Substitutions in a nanobody against a Flavobacteriaceae ankyrin repeat protein

An asparagine at the end of a helix marked the modelled nanobody site on the target, an ankyrin repeat domain-containing protein from Flavobacteriaceae. All structures and outcomes here were model predictions, and experiments might show otherwise.

Target sequence: MTNVNPFCVSIAKGDIETVKKLIELGTNINEKSNGMTPAMYAAKFNRCDILKLLIANGAKLKVKSTKGMTAMKYAKLHKAVDAEKVLAEALAKKKK

Starting nanobody: QVQLQESGGGLVQPGGSLRLSCAASGTIDDDNVLGWYRQAPGKERELVASILTERFISYAESVEGRFTISRDNVKNTLYLQMNSLKPEDTAMYYCRDKDTGSWGQGTQVTVSS

In silico complex, binder last:
């Protein structure tokens, strides 16, 4: 967490109001921080409302972290059940 | 190479409504995130609303409750219903396919008494 940028810190903390404001200001929602995308942080910490917001704004869900893991892998590894459901819904739309 | 073209802008009084359309010249991938942006004179272009599906929608705080984004994947068209318009909503409105990076050319919305 000490090397994580403020946007990803806000995501990990569940501070959706700060996340919303940073998105409105044009924050790069796919920029990796400490090897992970914002969506991976939302998935890891089971921040389902923030994850939905990121998806609505173009979060790339299939990219891999520097450890070779997707956001879904982080959700499953950390037993983030709500985030798993959100990711499954978003990924199922793309498979149609 | 899909081209985007906005329409539906115009002059309207405060409290009025407008419906913007963004027509694509071809098929827009159903998995692409589409968005509306606006730019007032002297200000930076700002996100107004974005949509992947009706379950994944985001609005700027300044328009939430007044504007509704939608998409018709059969017609390859993006819409913005704008209700309770205020002078502060005056801007050039642009549609964008956020996955391809394509922009439309814009449609002017002017809210003035």
């Amino acid at each position: 967490m000490t090397n994580v940028n403020p946007f990803c810190v806000s995501i990990a903390k569940g501070d959706i109001e700060t996340v919303k404001k940073l998105i409105e200001l044009g924050t790069n929602i796919n920029e990796k921080s400490n090897g992970m995308t914002p969506a991976m942080y939302a998935a890891k910490f089971n921040r389902c409302d923030i994850l939905k917001l990121l998806i609505a704004n173009g979060a790339k869900l299939k990219v891999k972290s520097t450890k070779g893991m997707t956001a879904m892998k982080y959700a499953k590894l950390h037993k983030a059940v709500d985030a798993e459901k959100v990711l499954a819904e978003a990924l199922a739309k793309k498979k149609k | 190479q899909v081209q985007l073209q906005e329409s539906g802008g115009g002059l309207v009084q405060p409290g009025g409504s407008l419906r913007l359309s963004c027509a694509a010249s071809g098929t827009i991938d159903d998995d692409n995130v589409l968005g509306w942006y606006r730019q007032a004179p002297g200000k930076e272009r700002e996100l107004v609303a974005s949509i992947l599906t009706e379950r994944f929608i985001s609005y700027a705080e300044s328009v939430e409750g007044r504007f509704t984004i939608s998409r018709d994947n059969v017609k390859n068209t993006l819409y913005l219903q704008m209700n309770s318009l205020k002078p502060e909503d005056t801007a050039m409105y642009y549609c964008r396919d956020k996955d391809t990076g394509s922009w439309g050319q814009g449609t002017q919305v002017t809210v003035s008494s």

Numbering ran sequentially along each chain, and residues belong to the binder unless assigned to the target. At the start, Ser50 and Ser58 of CDR2 hydrogen-bonded to target Asn57, and Phe56 lay against target Lys52, Ile55, Ala56, Val86, Glu89 and Ala90. This design was the first running best.

The first candidate, with glycine in place of Ser58, was predicted to grip the target far less tightly. Glycine removed the side chain bonded to target Asn57 and may also have loosened the backbone. No reliable complex emerged.

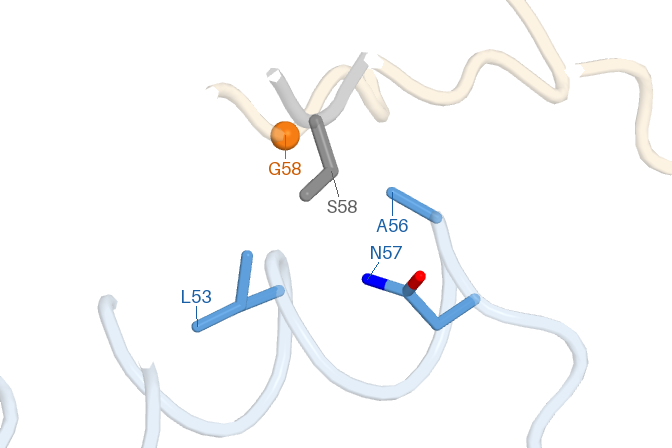
Glycine (new, orange) in place of Ser58 (old, gray), beside target Leu53, Ala56 and Asn57 (blue). These views use one predicted model apiece and draw its polar contacts as dashes; a bond that most other predictions lack is treated as absent in the text.

Serine in place of both Asp30 and Ile57, tyrosine in place of Phe56 and lysine in place of Ser58 rendered the modelled binder far less sticky. Its placement became uncertain. Both the broad Phe56 contact and the Ser58 hydrogen bond were at stake, so no single cause could be assigned.

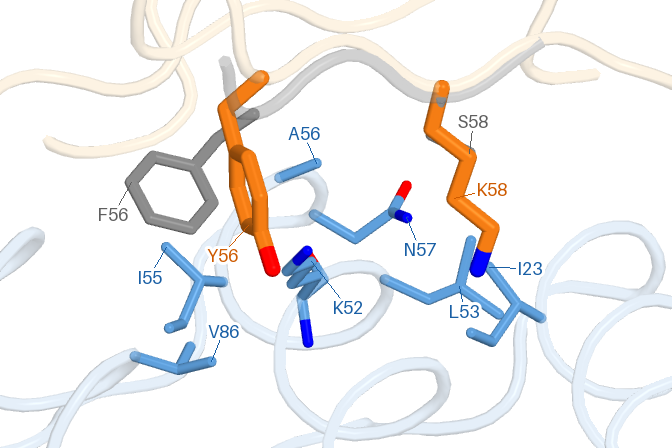
Tyr56 and Lys58, overlaid on the earlier pose, near target Ile23, Ile55 and Asn57.

Checked in silico, threonine in place of Arg55 looked like an even trade and was not kept. The salt bridge to target Glu89 became a hydrogen bond while packing persisted, suggesting that the positive charge was dispensable.

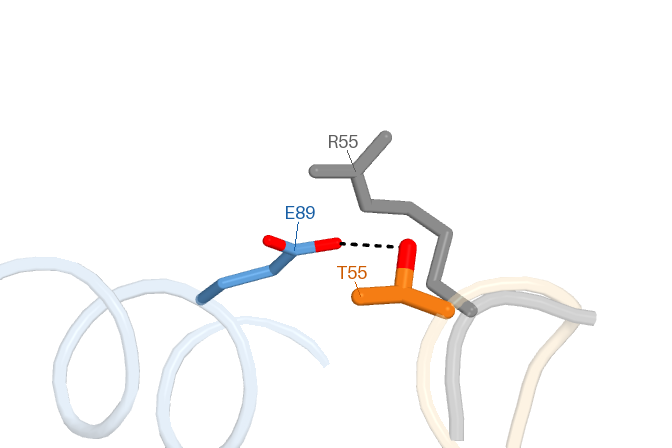
Threonine in place of Arg55, beside target Glu89.

Once valine was introduced in place of Ser58, predicted binding became far weaker. No dependable pose was found. Valine lacked the hydroxyl that met target Asn57, and its short, branched side chain probably offered little in return.

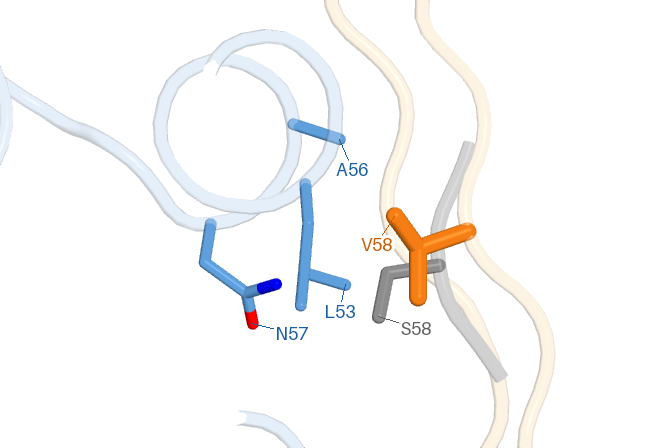
Valine in place of Ser58, beside target Leu53, Ala56 and Asn57.

A candidate with threonine in place of Val33, tyrosine in place of Ser58, phenylalanine in place of Lys98 and glutamine in place of Gly101 had a far looser computed grip. Val33, Ser58 and, marginally, Lys98 had all touched target Asn57, but without a credible pose the effects could not be separated.

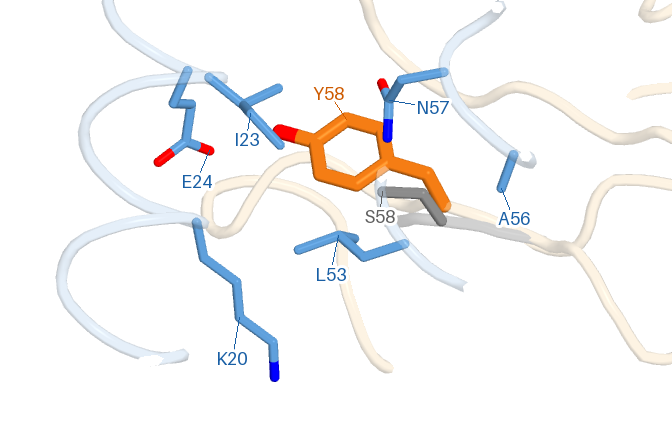
Tyrosine in place of Ser58, near target Lys20, Ile23 and Asn57.

Phenylalanine in place of Ile57 made the binder stickier in the model and was carried forward in the running best. Both side chains only grazed target Ala56, so the contacts did not explain the gain.

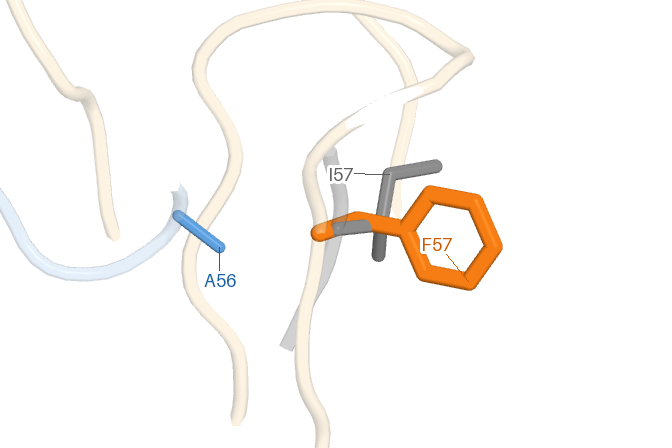
Phenylalanine in place of Ile57, near target Ala56.

In silico, aspartate in place of Ser50 looked like a major downgrade. The serine had hydrogen-bonded to the backbone of target Ala56, whereas the candidate found no settled position. A carboxylate cannot donate a hydrogen bond and is costly to bury, which may explain the loss.

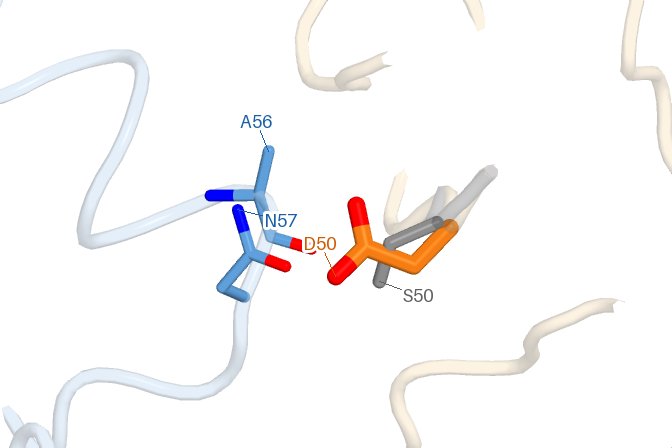
Aspartate in place of Ser50, overlaid on the earlier pose, beside target Ala56 and Asn57.

With glutamate in place of Thr53, the design became a far weaker predicted binder. Threonine had only brushed target Lys93, and the candidate could not be placed reliably. That slight contact did not explain the result, especially as glutamate might have paired with the lysine.

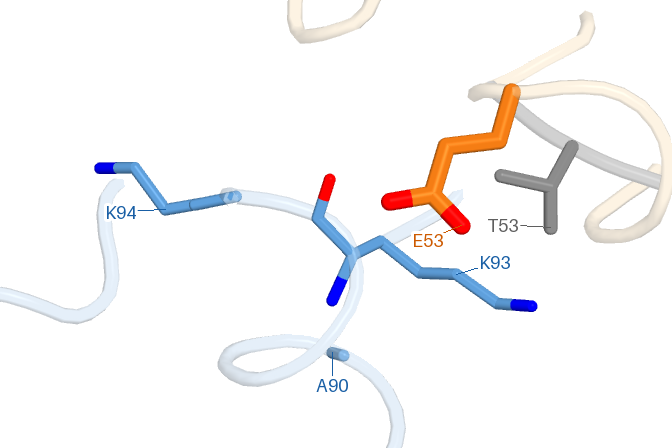
Glutamate in place of Thr53, overlaid on the earlier pose, near target Ala90, Lys93 and Lys94.

The form with glutamine in place of Ser50, valine in place of Leu52, phenylalanine in place of Arg55 and isoleucine in place of Asp99 was expected to grip far less tightly. It gave up the hydroxyl bonded to target Ala56 and the charges paired with target Glu89 and Lys60, and yielded no convincing complex.

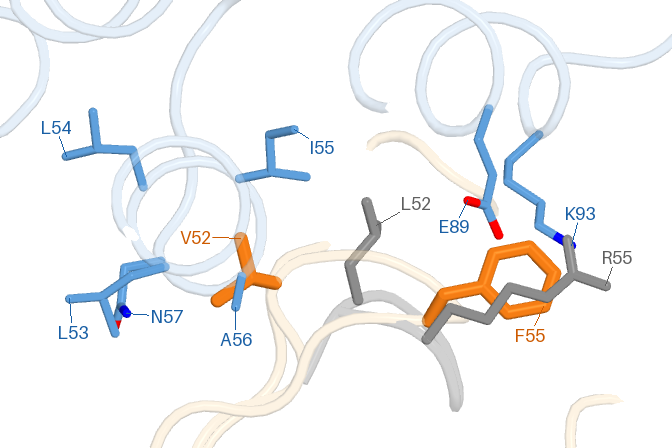
Val52 and Phe55, overlaid on the earlier pose, near target Ile55, Ala56 and Glu89.

Asparagine in place of Asp31 left the modelled binder less sticky. Aspartate had skimmed target Lys93 and Lys94, while asparagine hydrogen-bonded to both backbones and rested against the latter. Lost attraction to this lysine-rich tail may have outweighed the added contacts.

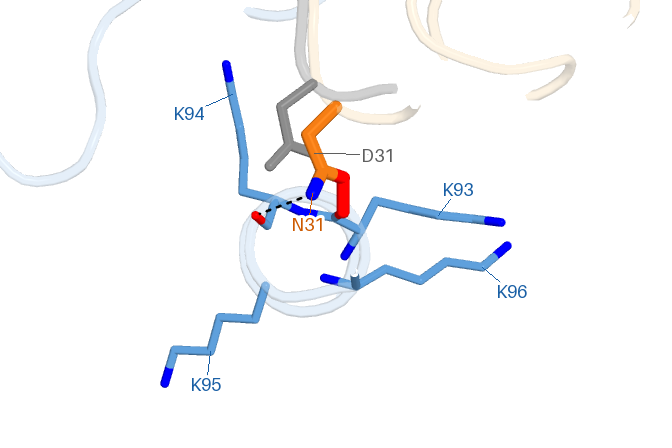
Asparagine in place of Asp31, beside target Lys93 through Lys96.

Evaluated computationally, leucine in place of Ser50, tyrosine in place of Leu52, glutamine in place of Thr53 and tryptophan in place of Tyr59 amounted to a large downgrade. No clear pose remained. Leucine could not keep the bond to target Ala56, and the other, bulkier residues may have crowded previously light contacts.

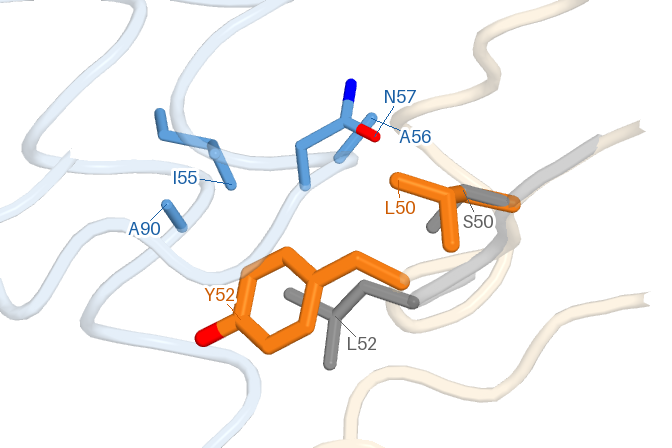
Tyr52 and Leu50, overlaid on the earlier pose, near target Ile55, Ala56 and Asn57.

Once the binder carried phenylalanine in place of Asp31, threonine in place of Val33, glycine in place of Arg55 and leucine in place of Phe56, its predicted affinity fell sharply. Its position was unresolved. Losing the aromatic ring and the side chain facing target Glu89 plausibly contributed.

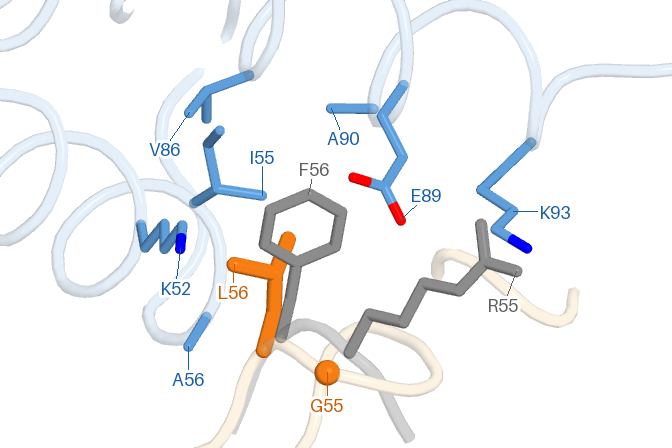
Leu56 and Gly55, overlaid on the earlier pose, near target Ile55, Val86 and Glu89.

The candidate with only threonine in place of Val33 was predicted to grip more tightly and became the running best. Threonine preserved the packing against target Asn57 and Gly58, and its similar shape with added polarity may have suited that helix end. Its earlier appearances in poor combinations had hidden this benefit.

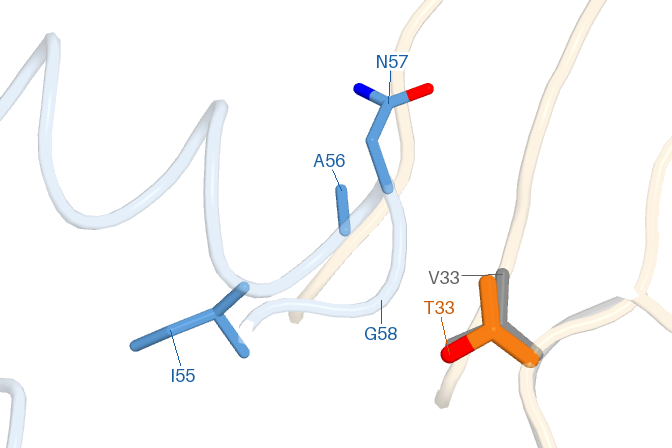
Threonine in place of Val33, beside target Asn57 and Gly58.

Serine in place of Arg55 rendered the modelled binder about as sticky as before and was not retained. As with threonine, a hydrogen bond to target Glu89 apparently stood in for the salt bridge.

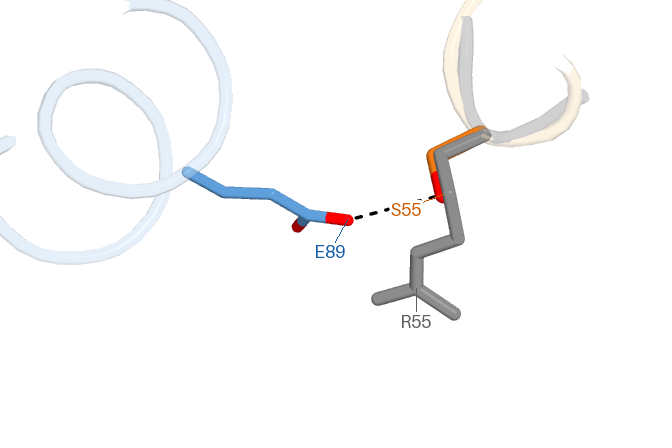
Serine in place of Arg55, beside target Glu89.

Checked in silico, glutamate in place of Leu52 appeared to be a severe downgrade. Leucine had lightly touched target Ile55 and Ala56, and the candidate had no trustworthy pose. A charge was probably unwelcome beside those nonpolar residues.

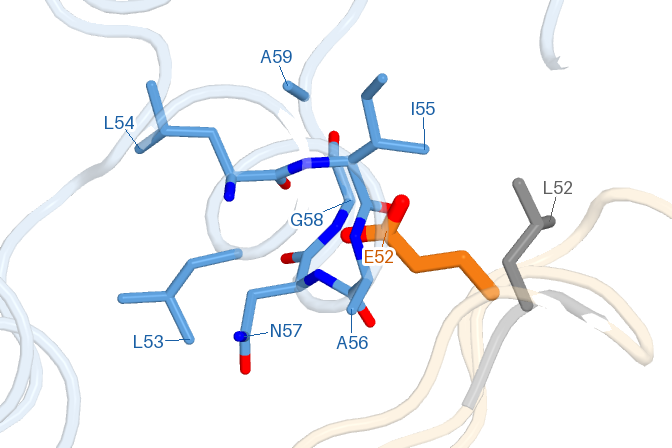
Glutamate in place of Leu52, overlaid on the earlier pose, near target Ile55 and Ala56.

With leucine in place of Ile51, glutamate in place of both Arg55 and Asp99, and glycine in place of Phe56, computed binding became far weaker. No definite complex formed in the model. Removing the ring and setting a like charge near target Glu89 were both plausible causes.

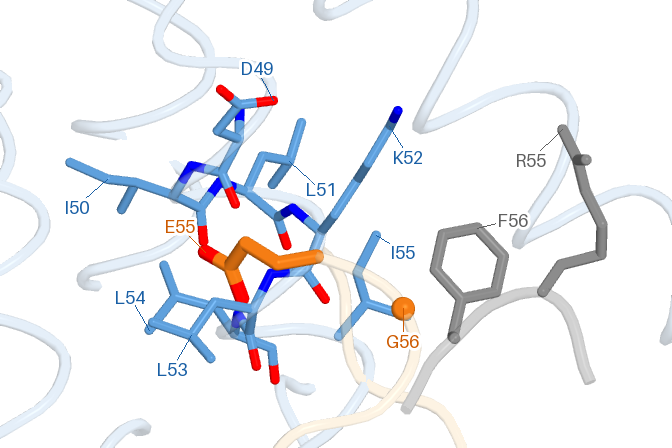
Gly56 and Glu55, overlaid on the earlier pose, with target Asp49 through Ile55.

The form with histidine in place of Asn32, asparagine in place of both Thr53 and Arg55, and methionine in place of Ser58 had a tighter predicted grip. All four substitutions entered the running best. Met58 traded the hydrogen bond to target Asn57 for packing against target Lys20, Ile23 and Leu53, a patch likely to suit a long, flexible, nonpolar side chain. Asn55 hydrogen-bonded to and packed against target Glu89, and Lys98 settled against target Asn57. Position 53 lost its contact with target Lys93, and position 32 still had no steady partner. Methionine offered an appealing explanation, but it was not tested alone.

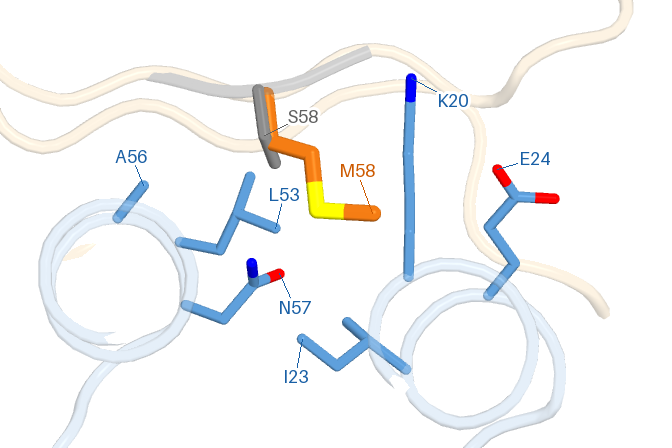
Methionine in place of Ser58, near target Lys20, Ile23, Leu53 and Asn57.

Tyrosine in place of Thr33, asparagine in place of Ser50, glutamate in place of Ile51 and alanine in place of Lys98 made the binder far less sticky in the model. Positions 33 and 98 both let go of target Asn57, although Tyr33 still met target Gly58. Asn50 bonded to target Asn57 instead of the target Ala56 backbone, and position 51 stayed marginal. The new bond apparently could not offset the other changes.

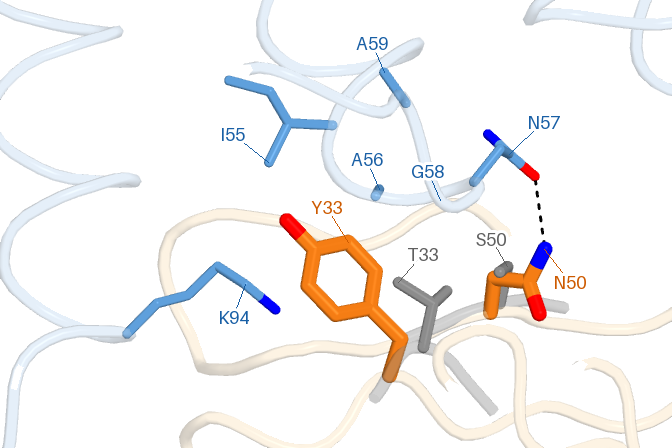
Tyr33 and Asn50, beside target Ala56, Asn57 and Gly58.

In silico, asparagine in place of Thr33, glutamine in place of both Glu54 and Asp99, and aspartate in place of Phe56 looked like a steep downgrade. The binder could not be confidently positioned. Glu54 and Asp99 had made little or no contact, so suspicion fell on position 33 and especially on the charge replacing the ring near target Ile55 and Val86.

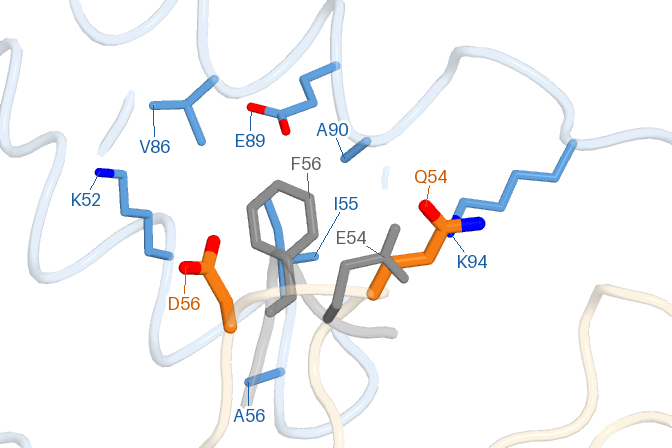
Asp56 and Gln54, overlaid on the earlier pose, near target Ile55, Val86 and Glu89.

The overall best design carried His32, Thr33, Asn53, Asn55, Phe57 and Met58. It had a confidently modelled interface and was predicted to bind far better than the starting nanobody.

Final sequence: QVQLQESGGGLVQPGGSLRLSCAASGTIDDDHTLGWYRQAPGKERELVASILNENFFMYAESVEGRFTISRDNVKNTLYLQMNSLKPEDTAMYYCRDKDTGSWGQGTQVTVSS

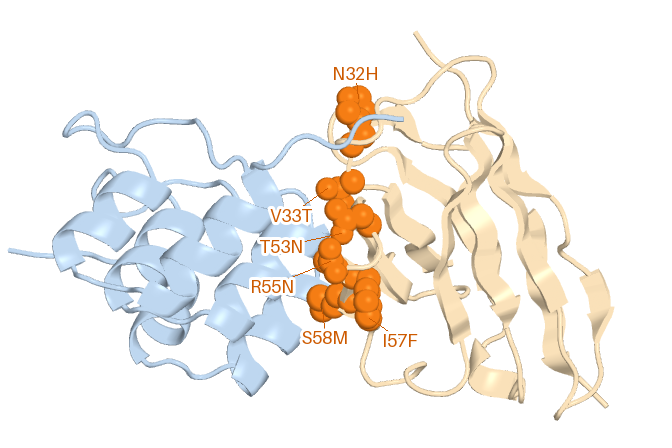
The final complex, with the target pale blue, the binder pale orange and side chains differing from the start as orange spheres.

The predictions favored an interface built around CDR2. Phe56 spanned the target helices bearing Ile55 and Val86, and every candidate lacking it fared badly, though always with other substitutions present. Position 50 appeared to need a small hydrogen-bond donor for the backbone of target Ala56. Position 58 accepted serine facing target Asn57 or, in the best combination, methionine reaching target Ile23 and Leu53. Position 55 was served by arginine or a neutral polar partner for target Glu89. Threonine was preferred at 33, joining Lys98 around target Asn57, and phenylalanine at 57 for reasons that remained unclear. Unchanged framework residues completed the surface, with Leu47, Ala60 and Glu61 at target Glu24 and Glu64 paired with target Lys20. The predictions argued against acidic residues at 50, 52 or 53, glycine or valine at 58, and asparagine in place of Asp31 beside the target's lysine-rich tail.